Client: My target is a pentapeptide repeat-containing protein from an unclassified Sphingomonas, possibly just one domain of it. The site scatters hydrophobic side chains among small polar and charged ones. How can a minibinder cover the former while satisfying the latter?

Target: MHAEDSITSAELLVRYARGVREFRNLEVSDADETPLVDADLRGIVIEDCFVTCDFTGADLRGAQVHANVKTCIFANADLRDADFAGSALCSTTFIGAKMEGANFEDAYYHGIDFAAGYLPEW

Starting binder: QRRSEYFSRGPESLEEMIFQLRRLAKKIAKLLRKEDPDKEIFKSLASLFRKKLKEVREKMVEEGKEEYIEPLEKEKLIGEVIKVVDERLDQ

Predicted structure:
């Protein structure tokens, strides 16, 4: 069940470049390389996934991220109108991200530092 | 089998906390390999790392596992990152 359900961030990017927008029930991780840094991922749908990737500077406008993204980096990412509702966000950073219109309703936060520093509705 | 646990809103297990700690350390190490690492990103990740390390220590004490703290902090990656974080955040 899970052998084919695990891909690298490089494979995710290849599929996105080929027109795939919906990534569901996957584990997605960086290997040694971090190809999602500065990537165009507009409108990507990441649903019921476990993700441990570096999205620094990525264009994630309109993304739908309903996933465990603990330890991801969203530094300087463009998250305008992105939907992170219900996602697990512990140990993530959003420093410098553009967050106008982003939705974090019912997202799970662990630790005061994340709550104090990075979400506009705080 | 473990996917639902990763989405769980319940208390994090010690194993999950250690997993997050190691992932934070790896990301800090990758950042510091860059020619001119972004200082604000470093500070943010370092703050998360220090917080998670404190949580792991406290959880180990709560579970009677204090003997595992020193081996964890002496892991090569963890130990190197602790040193760098202490040196650079205390300036």

Consultant: Each mutant can be compared with the current lead, initially your starting binder. All structures and outcomes here come from computation, and none from measurement.

Client: What about E12T with F19I? Binder loop residue E12 forms a salt bridge with target K70, and F19, in helix 1, rests against target F50 and T52.

Consultant: The modelled interface deteriorates sharply, and no reliable pose emerges. Losing the charge, the aromatic ring or both could be responsible.

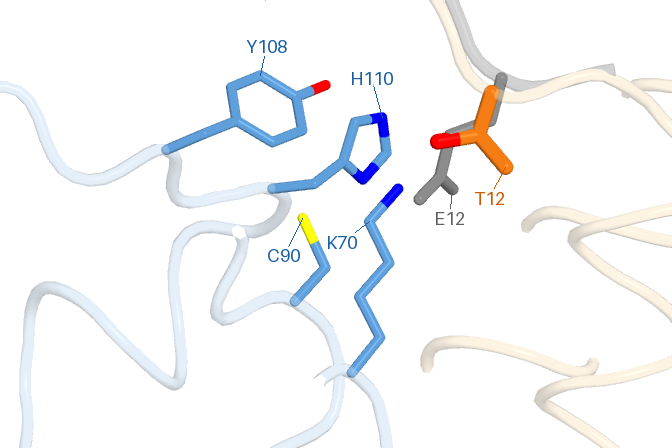
E12T overlaid on the lead's pose near target K70 and C90, with the old side chain gray, the new one orange and target residues blue. Here and below, any dashes link polar atoms that lie close in one sampled model; the text follows the consensus of the predictions, so the two can differ.

Client: And F7W with E16R? The binder's F7 nestles against target D48, C49, A67 and N68, while E16 grazes target K70.

Consultant: Predicted affinity falls steeply, leaving the placement uncertain. Tryptophan may be too bulky, or arginine may repel the target's K70.

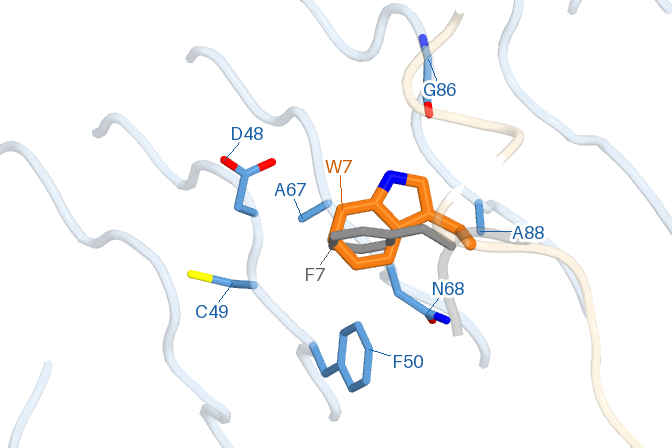
F7W beside target D48, C49, A67 and N68.

Client: Q1M with L45M? Binder Q1 has no lasting contact, and L45, in helix 2, leans on target I73.

Consultant: This mutant badly underperforms in silico, without a dependable pose. Methionine is hydrophobic too, so leucine's branched shape may matter, though Q1M could contribute.

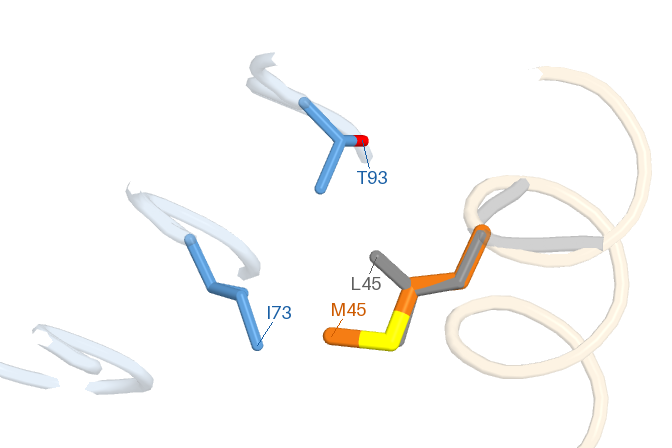
L45M overlaid on the lead's pose near target I73 and T93.

Client: E12W with S44A? Besides E12's salt bridge, this touches binder S44, which hydrogen-bonds to target T93 and meets I95.

Consultant: The pair is computed to be highly unfavorable. No clear binding mode remains, perhaps because both replacements remove polar pairings.

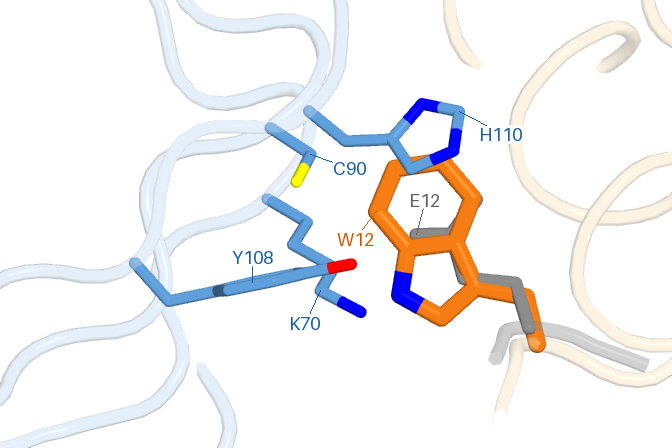
E12W overlaid on the lead's pose near target K70 and Y108.

Client: I41A with S47V, in helix 2? I41 sits against target A75, and S47 makes no steady contact.

Consultant: Predicted affinity drops greatly, and the pose is unresolved. Alanine may leave a gap, or valine may weaken the helix.

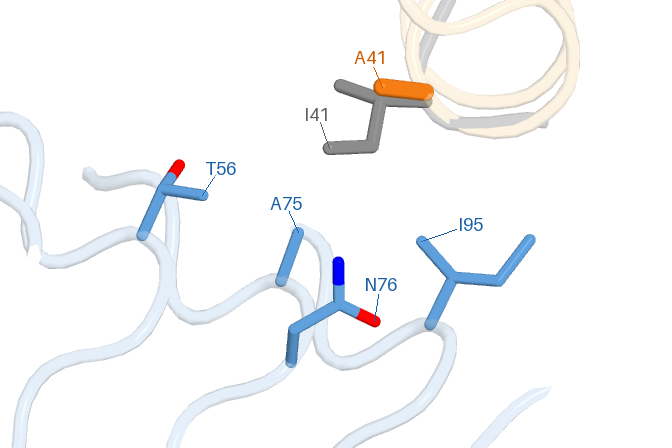
I41A overlaid on the lead's pose near target A75 and I95.

Client: E12S with E55R? Of these binder glutamates, only E12 steadily engages the target, at K70.

Consultant: The modelled interface is far poorer, with no trustworthy pose. Serine is short and neutral, so the missing salt bridge is a plausible cause.

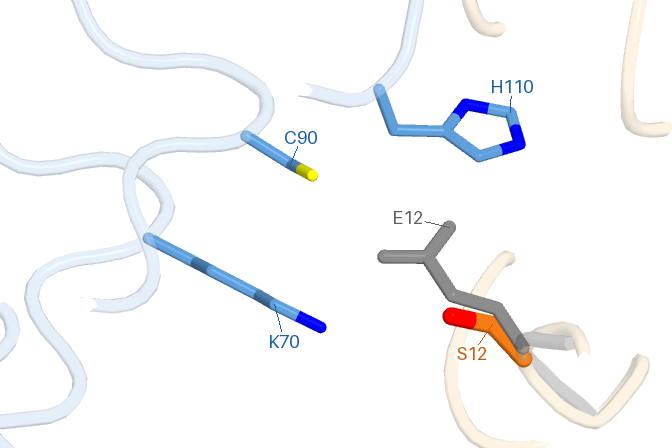
E12S overlaid on the lead's pose near target K70.

Client: What if E12K reverses that charge, alongside K51L? Binder K51 lies against target G111.

Consultant: That is expected to reduce affinity greatly. The binder finds no convincing position, possibly because its new lysine would face the target's K70.

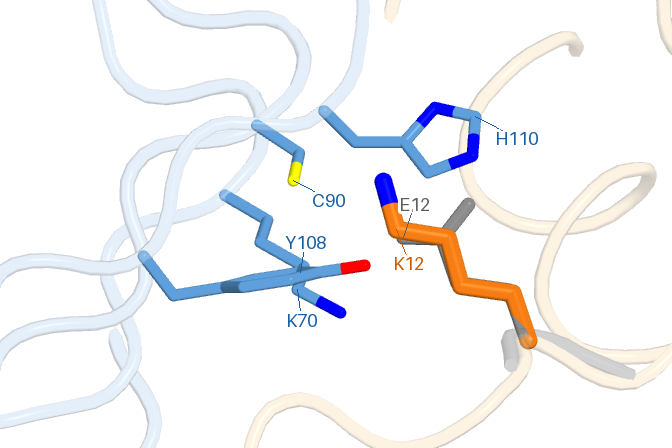
E12K overlaid on the lead's pose near target K70 and H110.

Client: R9M with L24Y? Binder R9 hydrogen-bonds to the backbone of target D106, and L24 contacts target S91.

Consultant: It underperforms severely in silico, and its placement is unclear. Methionine cannot donate that hydrogen bond, and tyrosine may crowd helix 1 against the target.

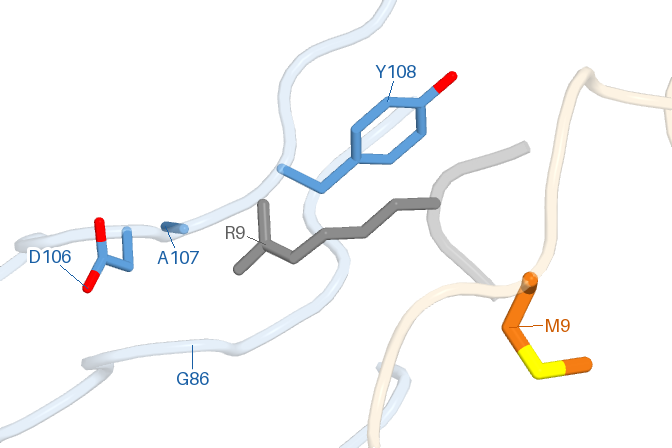
R9M overlaid on the lead's pose near target D106 and Y108.

Client: R3I with E40K? Binder R3 only brushes target D48, as E40 does target I95.

Consultant: Predicted affinity is essentially unchanged, so the current lead stays. The new I3 meets target N25, K40 remains peripheral, and binder Y6 loses its backbone hydrogen bond to target N68. Gain and loss may cancel.

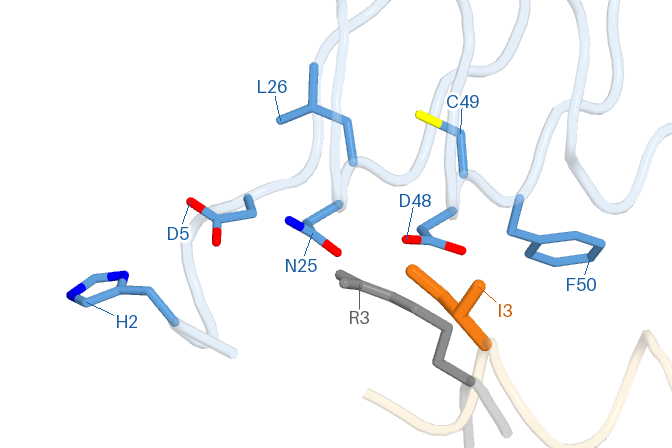
R3I near target N25 and D48.

Client: E12Q with E40D? Those are the binder's partner for target K70 and its glancing contact with I95.

Consultant: The modelled interface deteriorates drastically, and no pose is credible. Glutamine keeps glutamate's size, which suggests that charge matters, although aspartate could also unsettle helix 2.

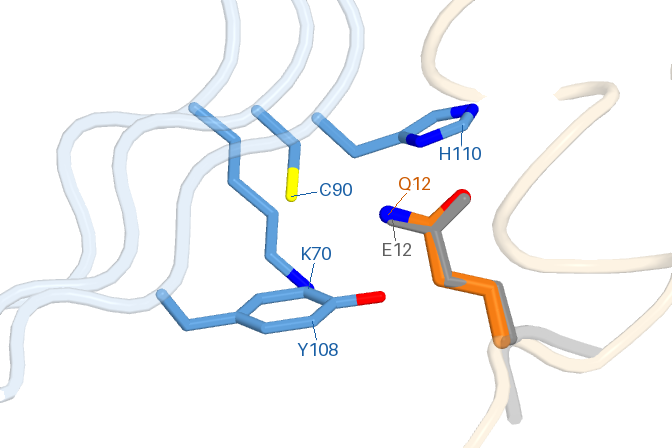
E12Q near target K70 and C90.

Client: M17K with Q20N? Binder M17 has no stable contact, while Q20 lies along target K70 and T71 and hydrogen-bonds to S91.

Consultant: These are computed to be strongly unfavorable, leaving the pose in doubt. Asparagine may fall short of target S91, or lysine may disturb the binder's own packing.

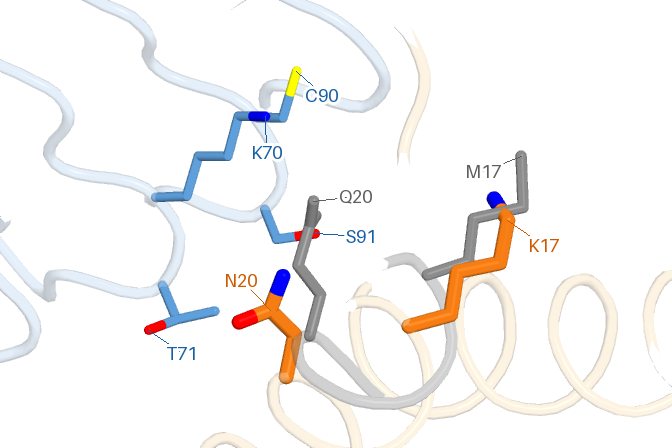
Q20N and M17K with target K70, T71, C90 and S91.

Client: E40N with L45D? Binder E40 skims target I95, and L45 covers target I73.

Consultant: Predicted affinity plunges, with no settled pose. Burying a carboxylate against isoleucine would probably be costly.

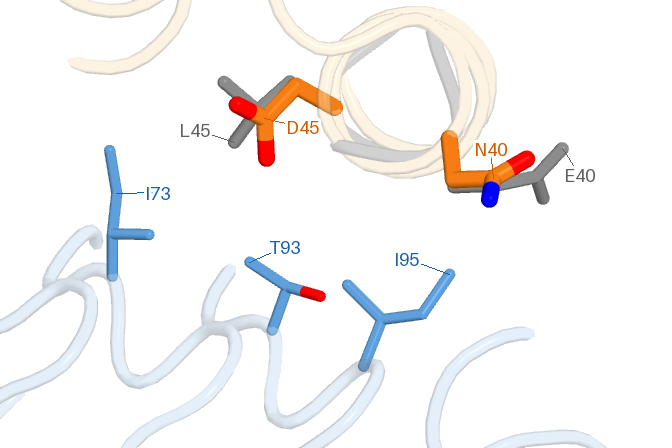
L45D and E40N overlaid on the lead's pose near target I73 and I95.

Client: And E40D with L45K, at those same contacts?

Consultant: Again the mutant heavily underperforms in silico and lacks a reliable placement. Together with the methionine and aspartate results, this suggests that target I73 prefers leucine's hydrophobic shape, though no mutant isolates it.

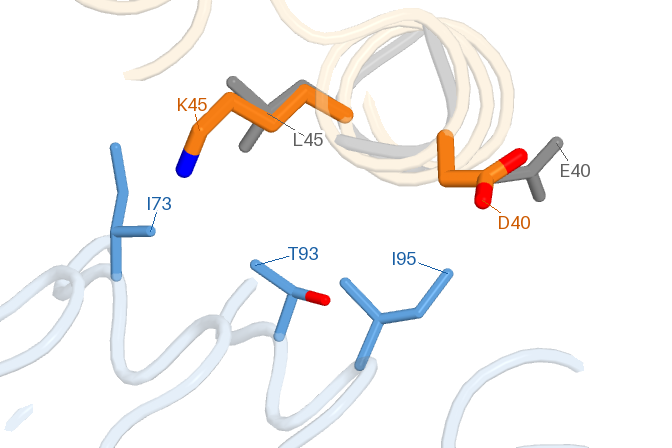
L45K and E40D overlaid on the lead's pose near target I73 and I95.

Client: R3P with R23N? Binder R3 is at the fringe of target D48, and R23, in helix 1, rests on target T71.

Consultant: The modelled interface improves, and this becomes the current lead. Both new residues keep the old contacts. Binder K27 gains hydrogen bonds to the backbone of target T52 and T71, and binder F7 trades target D48 for A88. Removing the neighboring arginine may let K27 settle, but proline could also help by stiffening the loop.

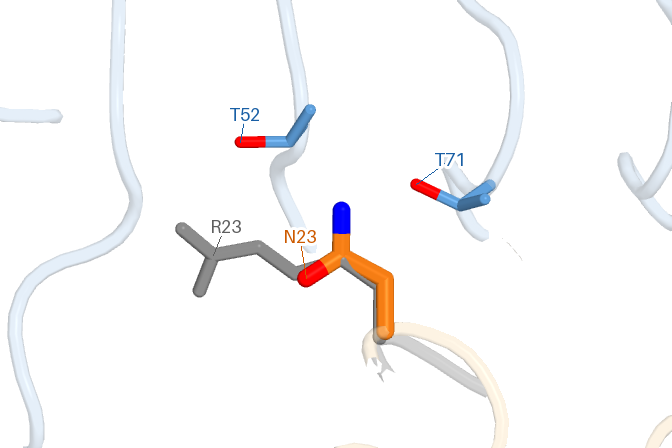
R23N near target T52 and T71.

Client: On that lead, L24F with I41L? Binder L24 touches target S91, and I41 touches target A75.

Consultant: These are expected to reduce affinity substantially. F24 reaches target T71 as well as S91, and L41 keeps A75, but the pose shifts. Binder F7 leaves target A88, and binder K27 stops packing against target T71. The larger ring may be displacing helix 1, though I41L could share responsibility.

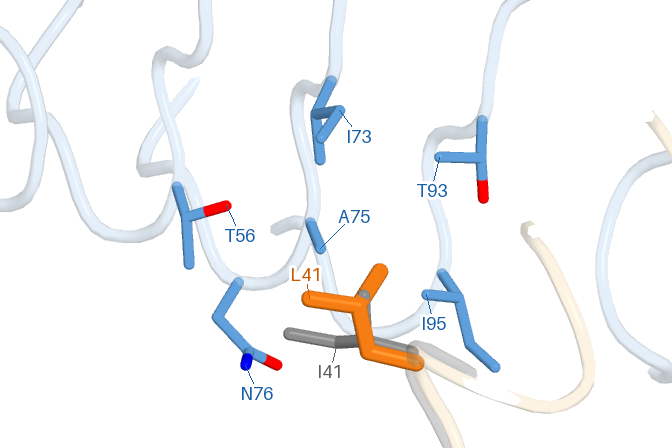
I41L near target I73, A75 and I95.

Client: K27R with K52R? Binder K27 has those backbone bonds and lies against target T71 and I73, while binder K52 hardly reaches target S91.

Consultant: Predicted affinity falls. R27 keeps the backbone bonds and adds a salt bridge to target D30, R52 hydrogen-bonds to target H110, and binder N23 to target T71. However, R27 no longer packs on target T71, and binder F19 loses target F50. That packing may be worth more than the added polar bonds.

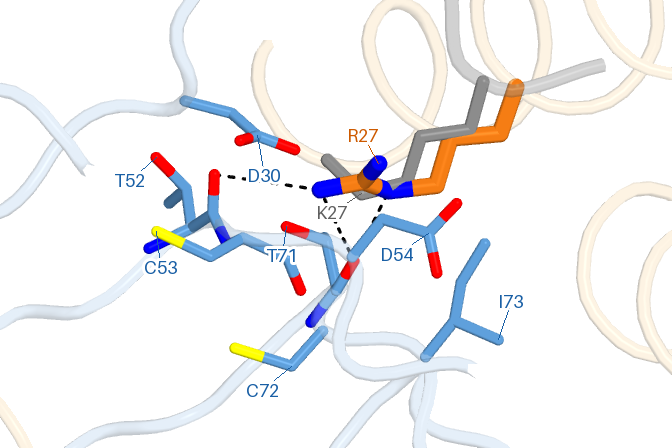
K27R near target D30, T52, T71 and I73.

Client: N23E with K30R? Binder N23 contacts target T71, and in the current lead K30 only skirts target A31, D32 and T34.

Consultant: This mutant outperforms the current lead in silico and replaces it. E23 stays on target T71, while R30 hydrogen-bonds to the backbone of target A31 and lies against T34. Binder F7 gains target C49 and gives up A88. Arginine's reach may secure this edge, and E23 might steady binder K27 a helical turn away, but their effects cannot be separated.

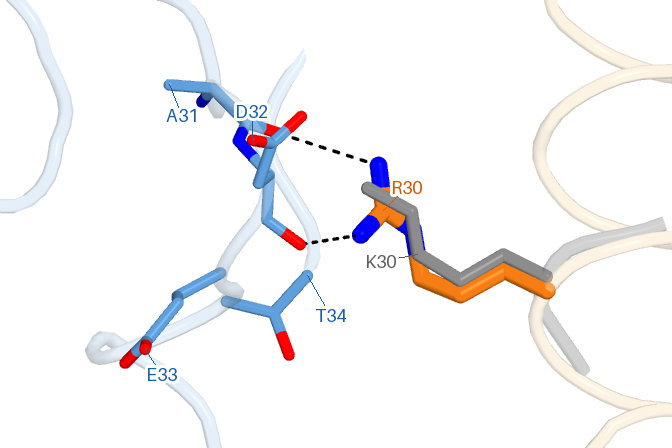
K30R near target A31, D32 and T34.

Client: Which design comes out best overall?

Consultant: That one, carrying R3P, R23E and K30R. Its predicted affinity is far above the starting binder's, and its interface is modelled with confidence.

Final binder: QRPSEYFSRGPESLEEMIFQLRELAKKIARLLRKEDPDKEIFKSLASLFRKKLKEVREKMVEEGKEEYIEPLEKEKLIGEVIKVVDERLDQ

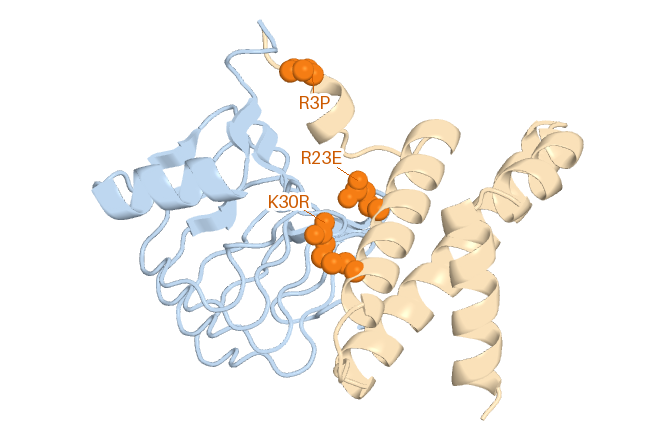
The final complex, with the target pale blue, the binder pale orange and side chains that differ from the start as orange spheres.

Client: So what does this target want?

Consultant: Replacements came in pairs, so individual preferences are inferences. In the binder's loop, the predictions favor aromatic Y6 and F7 against target F50 and C49, and acidic E12 against target K70. Binder R9 now pairs with target Y108 and D113.

In helix 1, they favor F19 on target F50 and T52, Q20 reaching target S91, and a compact L24 beside it. Glutamate suits binder position 23, while K27 and R30 donate hydrogen bonds to the target's backbone. In helix 2, they favor branched hydrophobic I41, L45 and L48 on target A75, I73 and T92 respectively, with S44 bonding to target T93.

The predictions argue against removing the negative charge at binder position 12, putting charge at 45, enlarging 7 or 24, and trading close packing for extra polar bonds.